Client: The target is a eukaryotic Enhancer of rudimentary family protein: MSHPRDNRSSYQTQQAGHRSGPRKEKVQKHTIVLVQFTADRKTRTYSDFESVGAAMEGILKLYEQKLKTMNPSAARITYDIKDLYDYIDSLVDMSCMVYNPELQAYNPFNKDWIKQRLLVQLKKMAGQRA
The starting nanobody, numbered sequentially, is: QVQLQESGGGLVQPGGSLRLSCAASGTDSIIPFMGWYRQAPGKERELVASILSSGLAFYAESVEGRFTISRDNVKNTLYLQMNSLKPEDTAMYYCRDLLSGSWGQGTQVTVSS

Structure prediction before any mutation:
């Protein structure tokens, strides 16, 4: 389900740009997220996930936890997509590697691709939370 | 490395207003998450307000409705408008980049008759 929304505020935009057909949406692809948070090379790290969606959810949870940790008394944490994108841009480096079983190799993706996938994931999670 | 410099503190009577500023330097990119803290003598620093790059803001309950945090992303400057000041607002006020943890040197606010 890659449609943005089926809720009451229904701005039903046609979802051009889903490359995956129905079968591709069912295929789980091992995904590695690589990050360097600051100029200090010791802040390089990685995490792996069972799918692209899980990786995007992991990134969102990391960001949301950062907001929560810095605002522990706030009853609710909210943010705009611009805030998330500015956070991603503040990272010294970020990329992900997505396994392609036909090539038996990982395809690399940059921050711009990750931002687009994060927007898709946010829309999906908003539908699940509603 | 981000450097932060606060200004605008001073002595003011109860009910008065002050506007604090914090100039950020050492970076050309938008700082994603900034905040104001305060520390009264003998107490720990406490978060007063924080703000995201979009302008979405969060406030401590003790200042909500009286203080307004804002930012200018072009100038890389953070502001705190403090209205209806009370003696319990007396503290050293600090600007902070909440992701890097960098602090400014602080500006004193004293609310006294």
């Amino acid at each position: 389900m890659s449609h943005p929304r089926d809720n009451r505020s229904s701005y039903q935009t046609q979802q051009a740009g889903h490359r995956s057909g129905p079968r591709k949406e069912k295929v789980q692809k091992h995904t590695i997220v690589l990050v360097q948070f600051t100029a200090d090379r010791k802040t390089r790290t990685y995490s792996d996930f069972e799918s692209v969606g899980a990786a995007m959810e992991g990134i969102l949870k990391l960001y949301e936890q950062k907001l929560k940790t810095m605002n522990p008394s706030a009853a609710r944490i909210t943010y705009d997509i611009k805030d998330l994108y500015d956070y991603i841009d503040s990272l010294v480096d970020m990329s992900c590697m997505v396994y392609n079983p036909e090539l038996q190799a990982y395809n690399p993706f940059n921050k711009d691709w990750i931002k687009q996938r994060l927007l898709v994931q946010l829309k999906k999670m908003a539908g699940q939370r509603a | 490395q981000v450097q932060l410099q606060e200004s605008g503190g001073g002595l003011v009577q109860p009910g008065g207003s002050l506007r604090l500023s914090c100039a950020a330097s050492g970076t050309d990119s938008i700082i994603p998450f900034m905040g104001w803290y305060r520390q009264a003598p003998g107490k720990e620093r406490e978060l007063v307000a924080s703000i995201l790059s979009s302008g979405l803001a969060f406030y401590a309950e003790s200042v909500e409705g009286r203080f307004t945090i804002s930012r200018d992303n072009v100038k890389n400057t953070l502001y705190l408008q403090m209205n209806s000041l009370k003696p319990e607002d007396t503290a050293m006020y600090y600007c902070r980049d909440l992701l890097s943890g960098s602090w400014g040197q602080g500006t004193q606010v004293t609310v006294s008759s």

Consultant: All effects on binding here are estimated from modelled structures, with no experimental test.

Client: What happens with nanobody Leu56 to Glu, in CDR2?

Consultant: Predicted affinity falls sharply. Leucine rests against the target's Tyr79, while the glutamate candidate has no reliable pose. The target's nearby Asp80 and Asp83 probably repel the added negative charge.

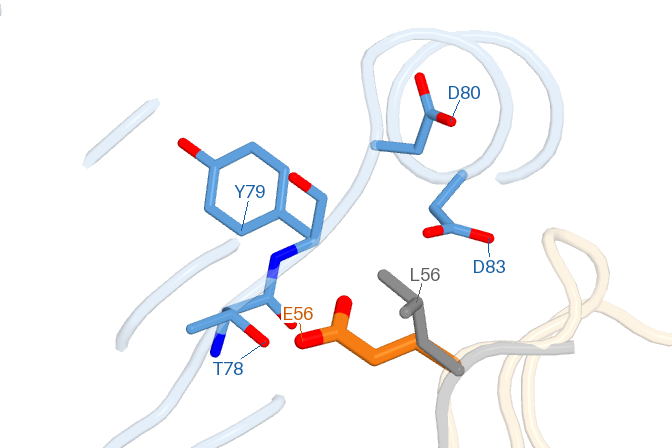
Leu56 to Glu is overlaid on the earlier pose near target Tyr79 and Asp80, with the old side chain gray, the new orange and the target blue. Throughout, dashed lines are the polar contacts of just the one model drawn; some don't hold up in repeat predictions, and the text doesn't count them.

Client: And Ser53 to Phe in CDR2, with Leu98 to Phe in CDR3?

Consultant: The modelled interface deteriorates badly. Ser53 hydrogen-bonds to target Asp83 and Asp86, and Leu98 touches target Merely the edge of the site at Met70. Phenylalanine cannot replace serine's hydroxyl, but with both changed and the pose uncertain, neither mutation can be singled out.

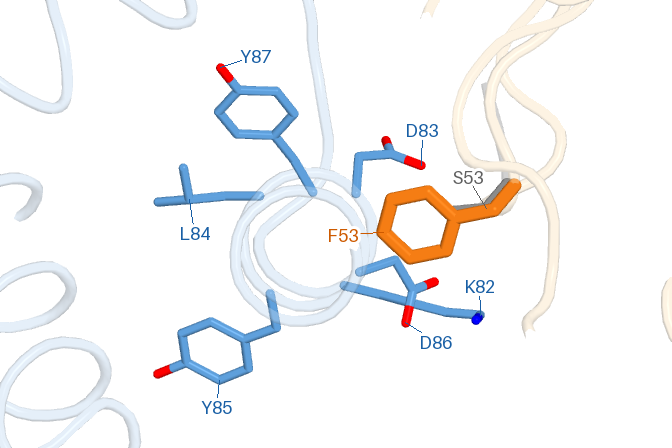
Ser53 to Phe is overlaid on the earlier pose beside target Asp83 and Asp86.

Client: What about Ser50 to Gln with Leu52 to Tyr, both in CDR2?

Consultant: Computed binding goes down steeply. In the current lead, Ser50 hydrogen-bonds to target Asn71, and Leu52 sits against target Tyr79 and Asp83. No dependable pose emerges, perhaps because the larger side chains crowd this patch.

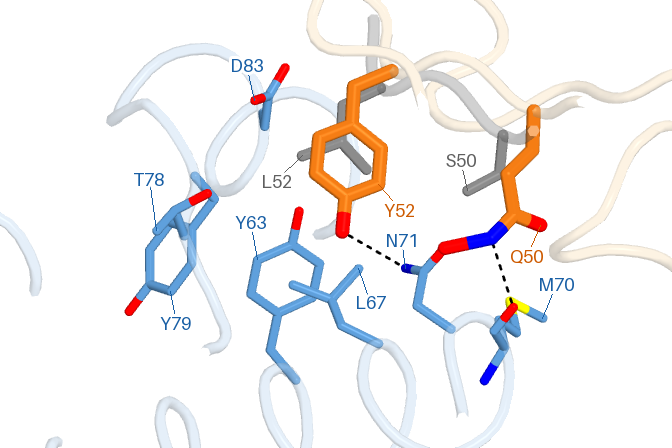
Ser50 to Gln and Leu52 to Tyr appear with target Asn71, Tyr79 and Asp83.

Client: How does Ile30 to Pro in CDR1 fare with Leu99 to Ser in CDR3?

Consultant: Predicted affinity falls a long way, and the placement becomes uncertain. Ile30 only grazes target Lys82 and Asp86, whereas Leu99 lies against target Tyr87. Serine may give up useful hydrophobic surface, or proline may distort its loop.

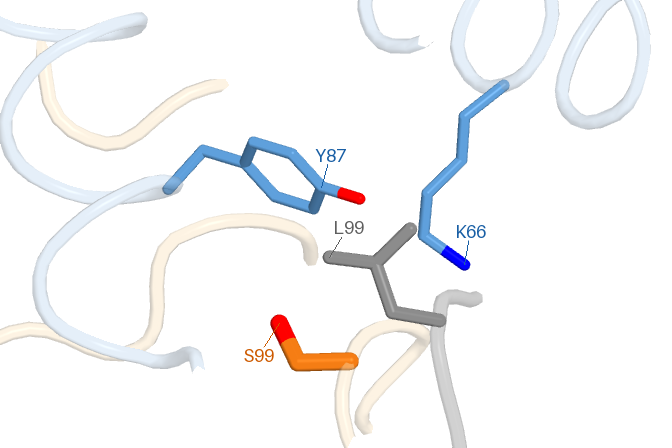
Leu99 to Ser is shown with target Lys66 and Tyr87.

Client: What does Ser29 to Lys do in CDR1?

Consultant: The modelled interface improves, making this the current lead. Serine has no lasting contact, but the longer lysine hydrogen-bonds to the backbone of target Asp89. That reach may outweigh having the target's positively charged Lys111 close by.

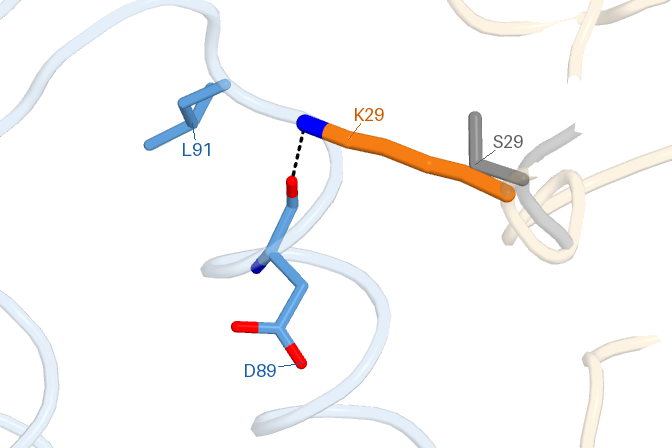
Ser29 to Lys is shown beside target Asp89 and Leu91.

Client: Suppose we add Leu56 to Arg and Leu99 to Phe?

Consultant: Predicted affinity rises, and both are carried forward. Arg56 keeps leucine's contact with target Tyr79, and adds a hydrogen bond to Thr78 and a salt bridge to Asp80, which binder Ser54 now also touches. Leu99 meets target Lys66 and Tyr87 in the previous lead; the broader phenylalanine also reaches Tyr63. Either mutation could be responsible.

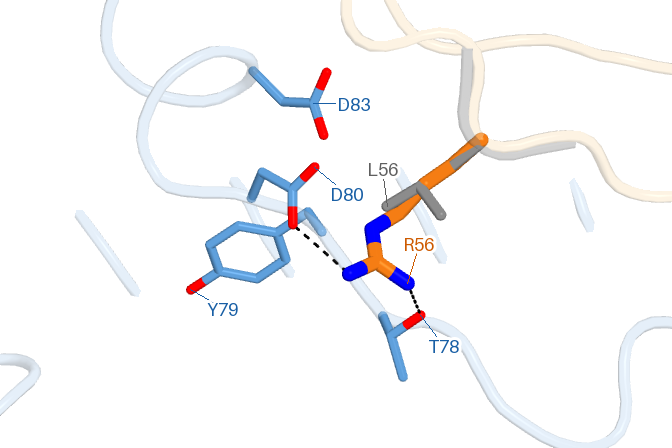
Leu56 to Arg appears with target Thr78, Tyr79 and Asp80.

Client: How about Lys29 to Arg with Ser54 to Lys in CDR2?

Consultant: Computed binding goes down heavily, with no trustworthy pose. Lys29 bonds to target Asp89, and Ser54 hydrogen-bonds to target Asp83. Lysine might seem suited to that acidic patch, but may be too long for position 54. The arginine's share is unknown.

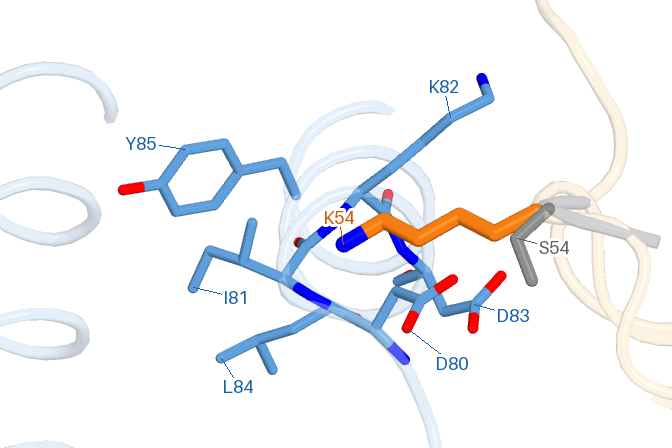
Ser54 to Lys is overlaid on the earlier pose near target Asp80, Lys82 and Asp83.

Client: And Leu52 to Ile alone?

Consultant: The modelled interface deteriorates severely. Isoleucine still touches target Asp83 but trades Tyr79 for Met70, and the nanobody shifts. Binder Ser50 loses its hydrogen bond to Asn71, Ser53 its backbone bond to Asp83, and Ser54 its contact with Asp80. Branching closer to the backbone apparently spoils the fit.

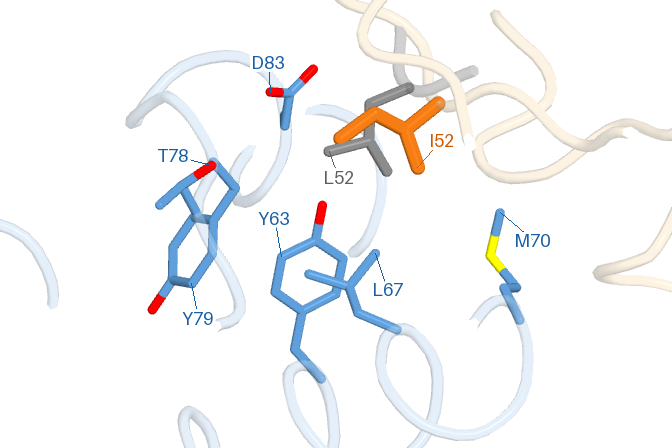
Leu52 to Ile is shown among target Met70, Tyr79 and Asp83.

Client: What does Ser53 to Phe do by itself?

Consultant: Predicted affinity falls drastically, so this mutation alone is enough to leave the pose unresolved. A bulky ring probably fits poorly where serine's hydroxyl engages target Asp83 and Asp86.

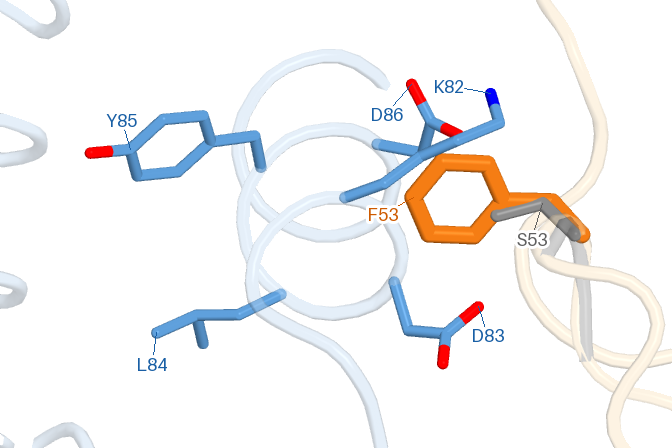
Ser53 to Phe is placed on the earlier pose near target Asp83 and Asp86.

Client: What about Ser50 to Gly with Ser54 to Tyr?

Consultant: Computed binding goes far down, without a convincing pose. Glycine removes the hydroxyl that bonds to target Asn71, and tyrosine puts a large ring where serine meets target Asp80 and Asp83. Either could be harmful.

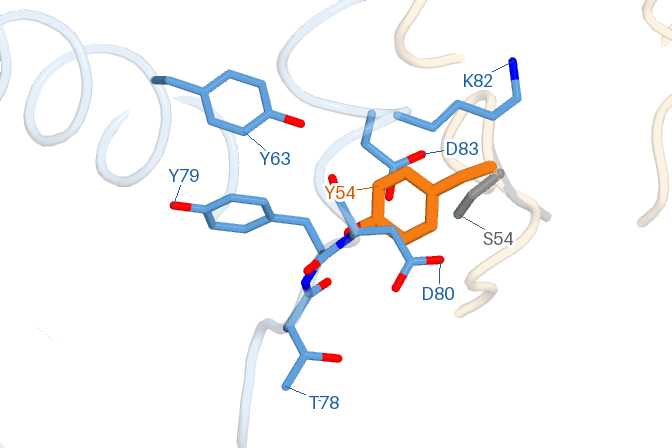
Ser54 to Tyr is overlaid on the earlier pose near target Asp80 and Asp83.

Client: And Ser53 to Phe combined with Phe99 to Ile?

Consultant: The modelled interface deteriorates greatly and cannot be placed reliably. Ser53's hydroxyl is gone, as is the ring that meets target Tyr63, Lys66 and Tyr87. Since Phe53 is so damaging alone, this says little about Ile99.

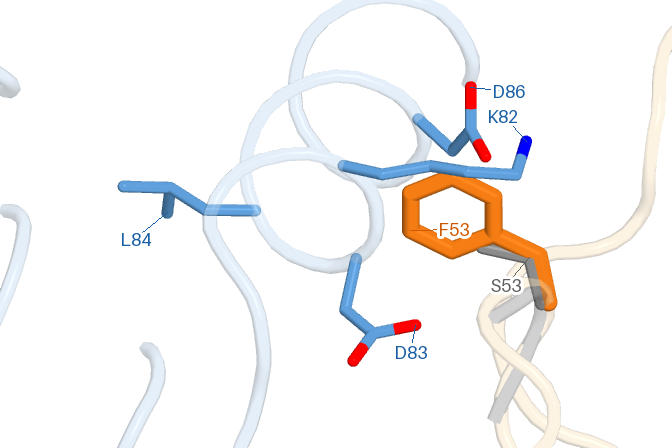
Ser53 to Phe is laid onto the earlier pose beside target Asp83 and Asp86.

Client: What if we revert Arg56 to Leu?

Consultant: Predicted affinity holds about level, and the current lead keeps arginine. Leucine retains target Tyr79 but loses Thr78 and the Asp80 salt bridge. Binder Ser54 also leaves Asp80, while Phe99 gains target Leu67. This suggests that Phe99 supplies most of the earlier pair's benefit.

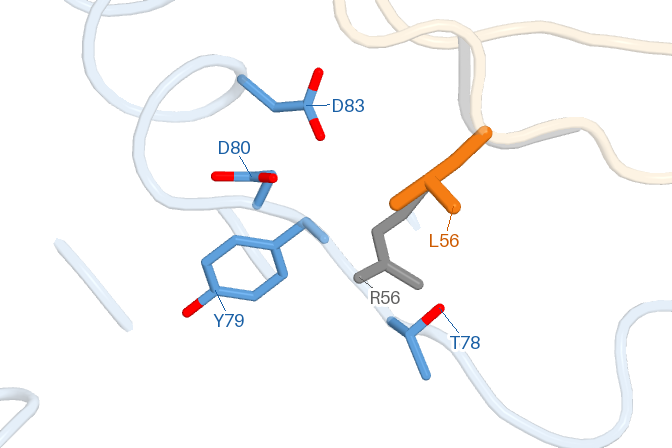
Arg56 to Leu appears with target Thr78, Tyr79 and Asp80.

Client: How do Lys29 to Tyr and Leu98 to Ala compare?

Consultant: Computed binding hardly moves, and neither is adopted. Tyr29 swaps the bond to target Asp89 for contact with Ser90, and Ala98 still touches target Met70. Both positions seem tolerant, although opposing effects could cancel.

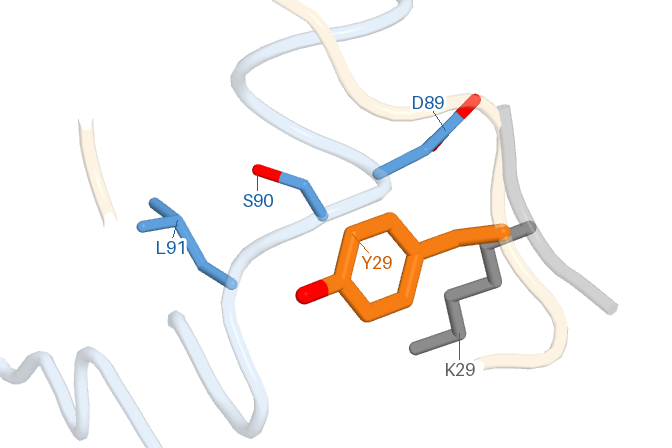
Lys29 to Tyr is shown near target Asp89 and Ser90.

Client: What about Phe33 to Tyr in CDR1 with Phe58 to Leu in CDR2?

Consultant: The modelled interface improves, and this becomes the current lead. Tyr33 preserves phenylalanine's contacts with target Leu67 and Met70, while Leu58 keeps Ile77 but lets go of Asn71. Binder Phe99 gains Leu67, and Arg56 lies against Asp80 but loses its Thr78 hydrogen bond. These small shifts do not clearly explain the gain or credit either mutation.

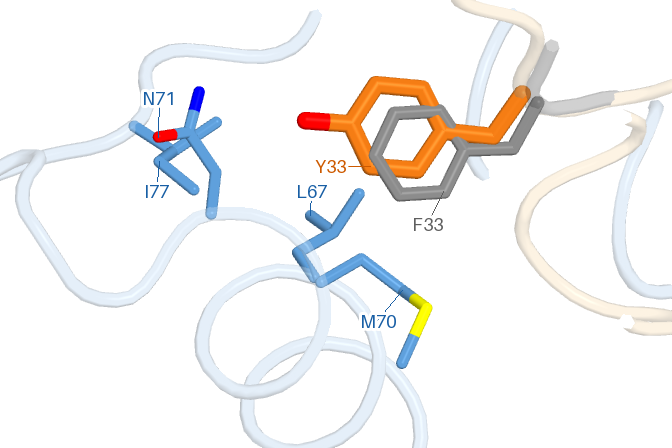
Phe33 to Tyr appears with target Leu67, Met70 and Asn71.

Client: And Ser54 to Ala?

Consultant: Predicted affinity is essentially unchanged, so serine stays. Alanine loses the side-chain hydrogen bond to target Asp83, but keeps the backbone bond and the Asp80 contact, and adds Lys82. At target Asn71, a hydrogen bond from Tyr33 and contact from Leu58 replace those from Ser50 and framework Leu47. Smallness seems to matter more than the hydroxyl at position 54.

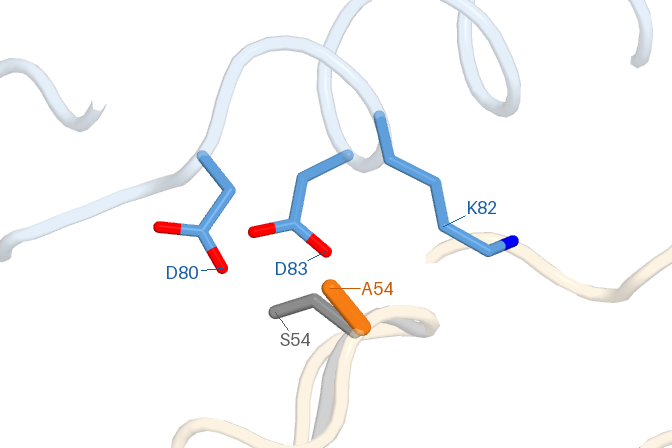
Ser54 to Ala is shown with target Asp80, Lys82 and Asp83.

Client: Which design is best overall?

Consultant: The one carrying Ser29 to Lys, Phe33 to Tyr, Leu56 to Arg, Phe58 to Leu and Leu99 to Phe. Its predicted affinity is far above the start's, with a confidently modelled interface: QVQLQESGGGLVQPGGSLRLSCAASGTDKIIPYMGWYRQAPGKERELVASILSSGRALYAESVEGRFTISRDNVKNTLYLQMNSLKPEDTAMYYCRDLFSGSWGQGTQVTVSS

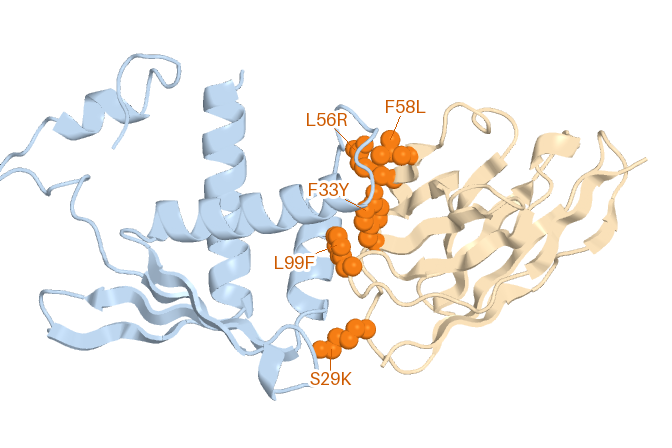
The final complex shows the target in pale blue, the binder in pale orange and the mutated side chains as orange spheres.

Client: What does this target want from a binder?

Consultant: The predictions favor a closely fitted CDR2: Leu52 against target Tyr79 and Asp83, Ser53 bonding to Asp83 and Asp86, and serine or alanine at 54. Alongside, they favor Phe99 over the target's Tyr63, Lys66, Leu67, Met70 and Tyr87, and Tyr33 on Leu67 and Met70, paired with Leu58 on Ile77. Binder position 29 seems to benefit from a side chain long enough to reach the target, and 56 accepts arginine or leucine.

They argue against glutamate at 56, isoleucine at 52 and phenylalanine at 53. Bulk at 54, replacing Ser50 and serine at 99 also look risky, though that evidence comes only from paired mutations.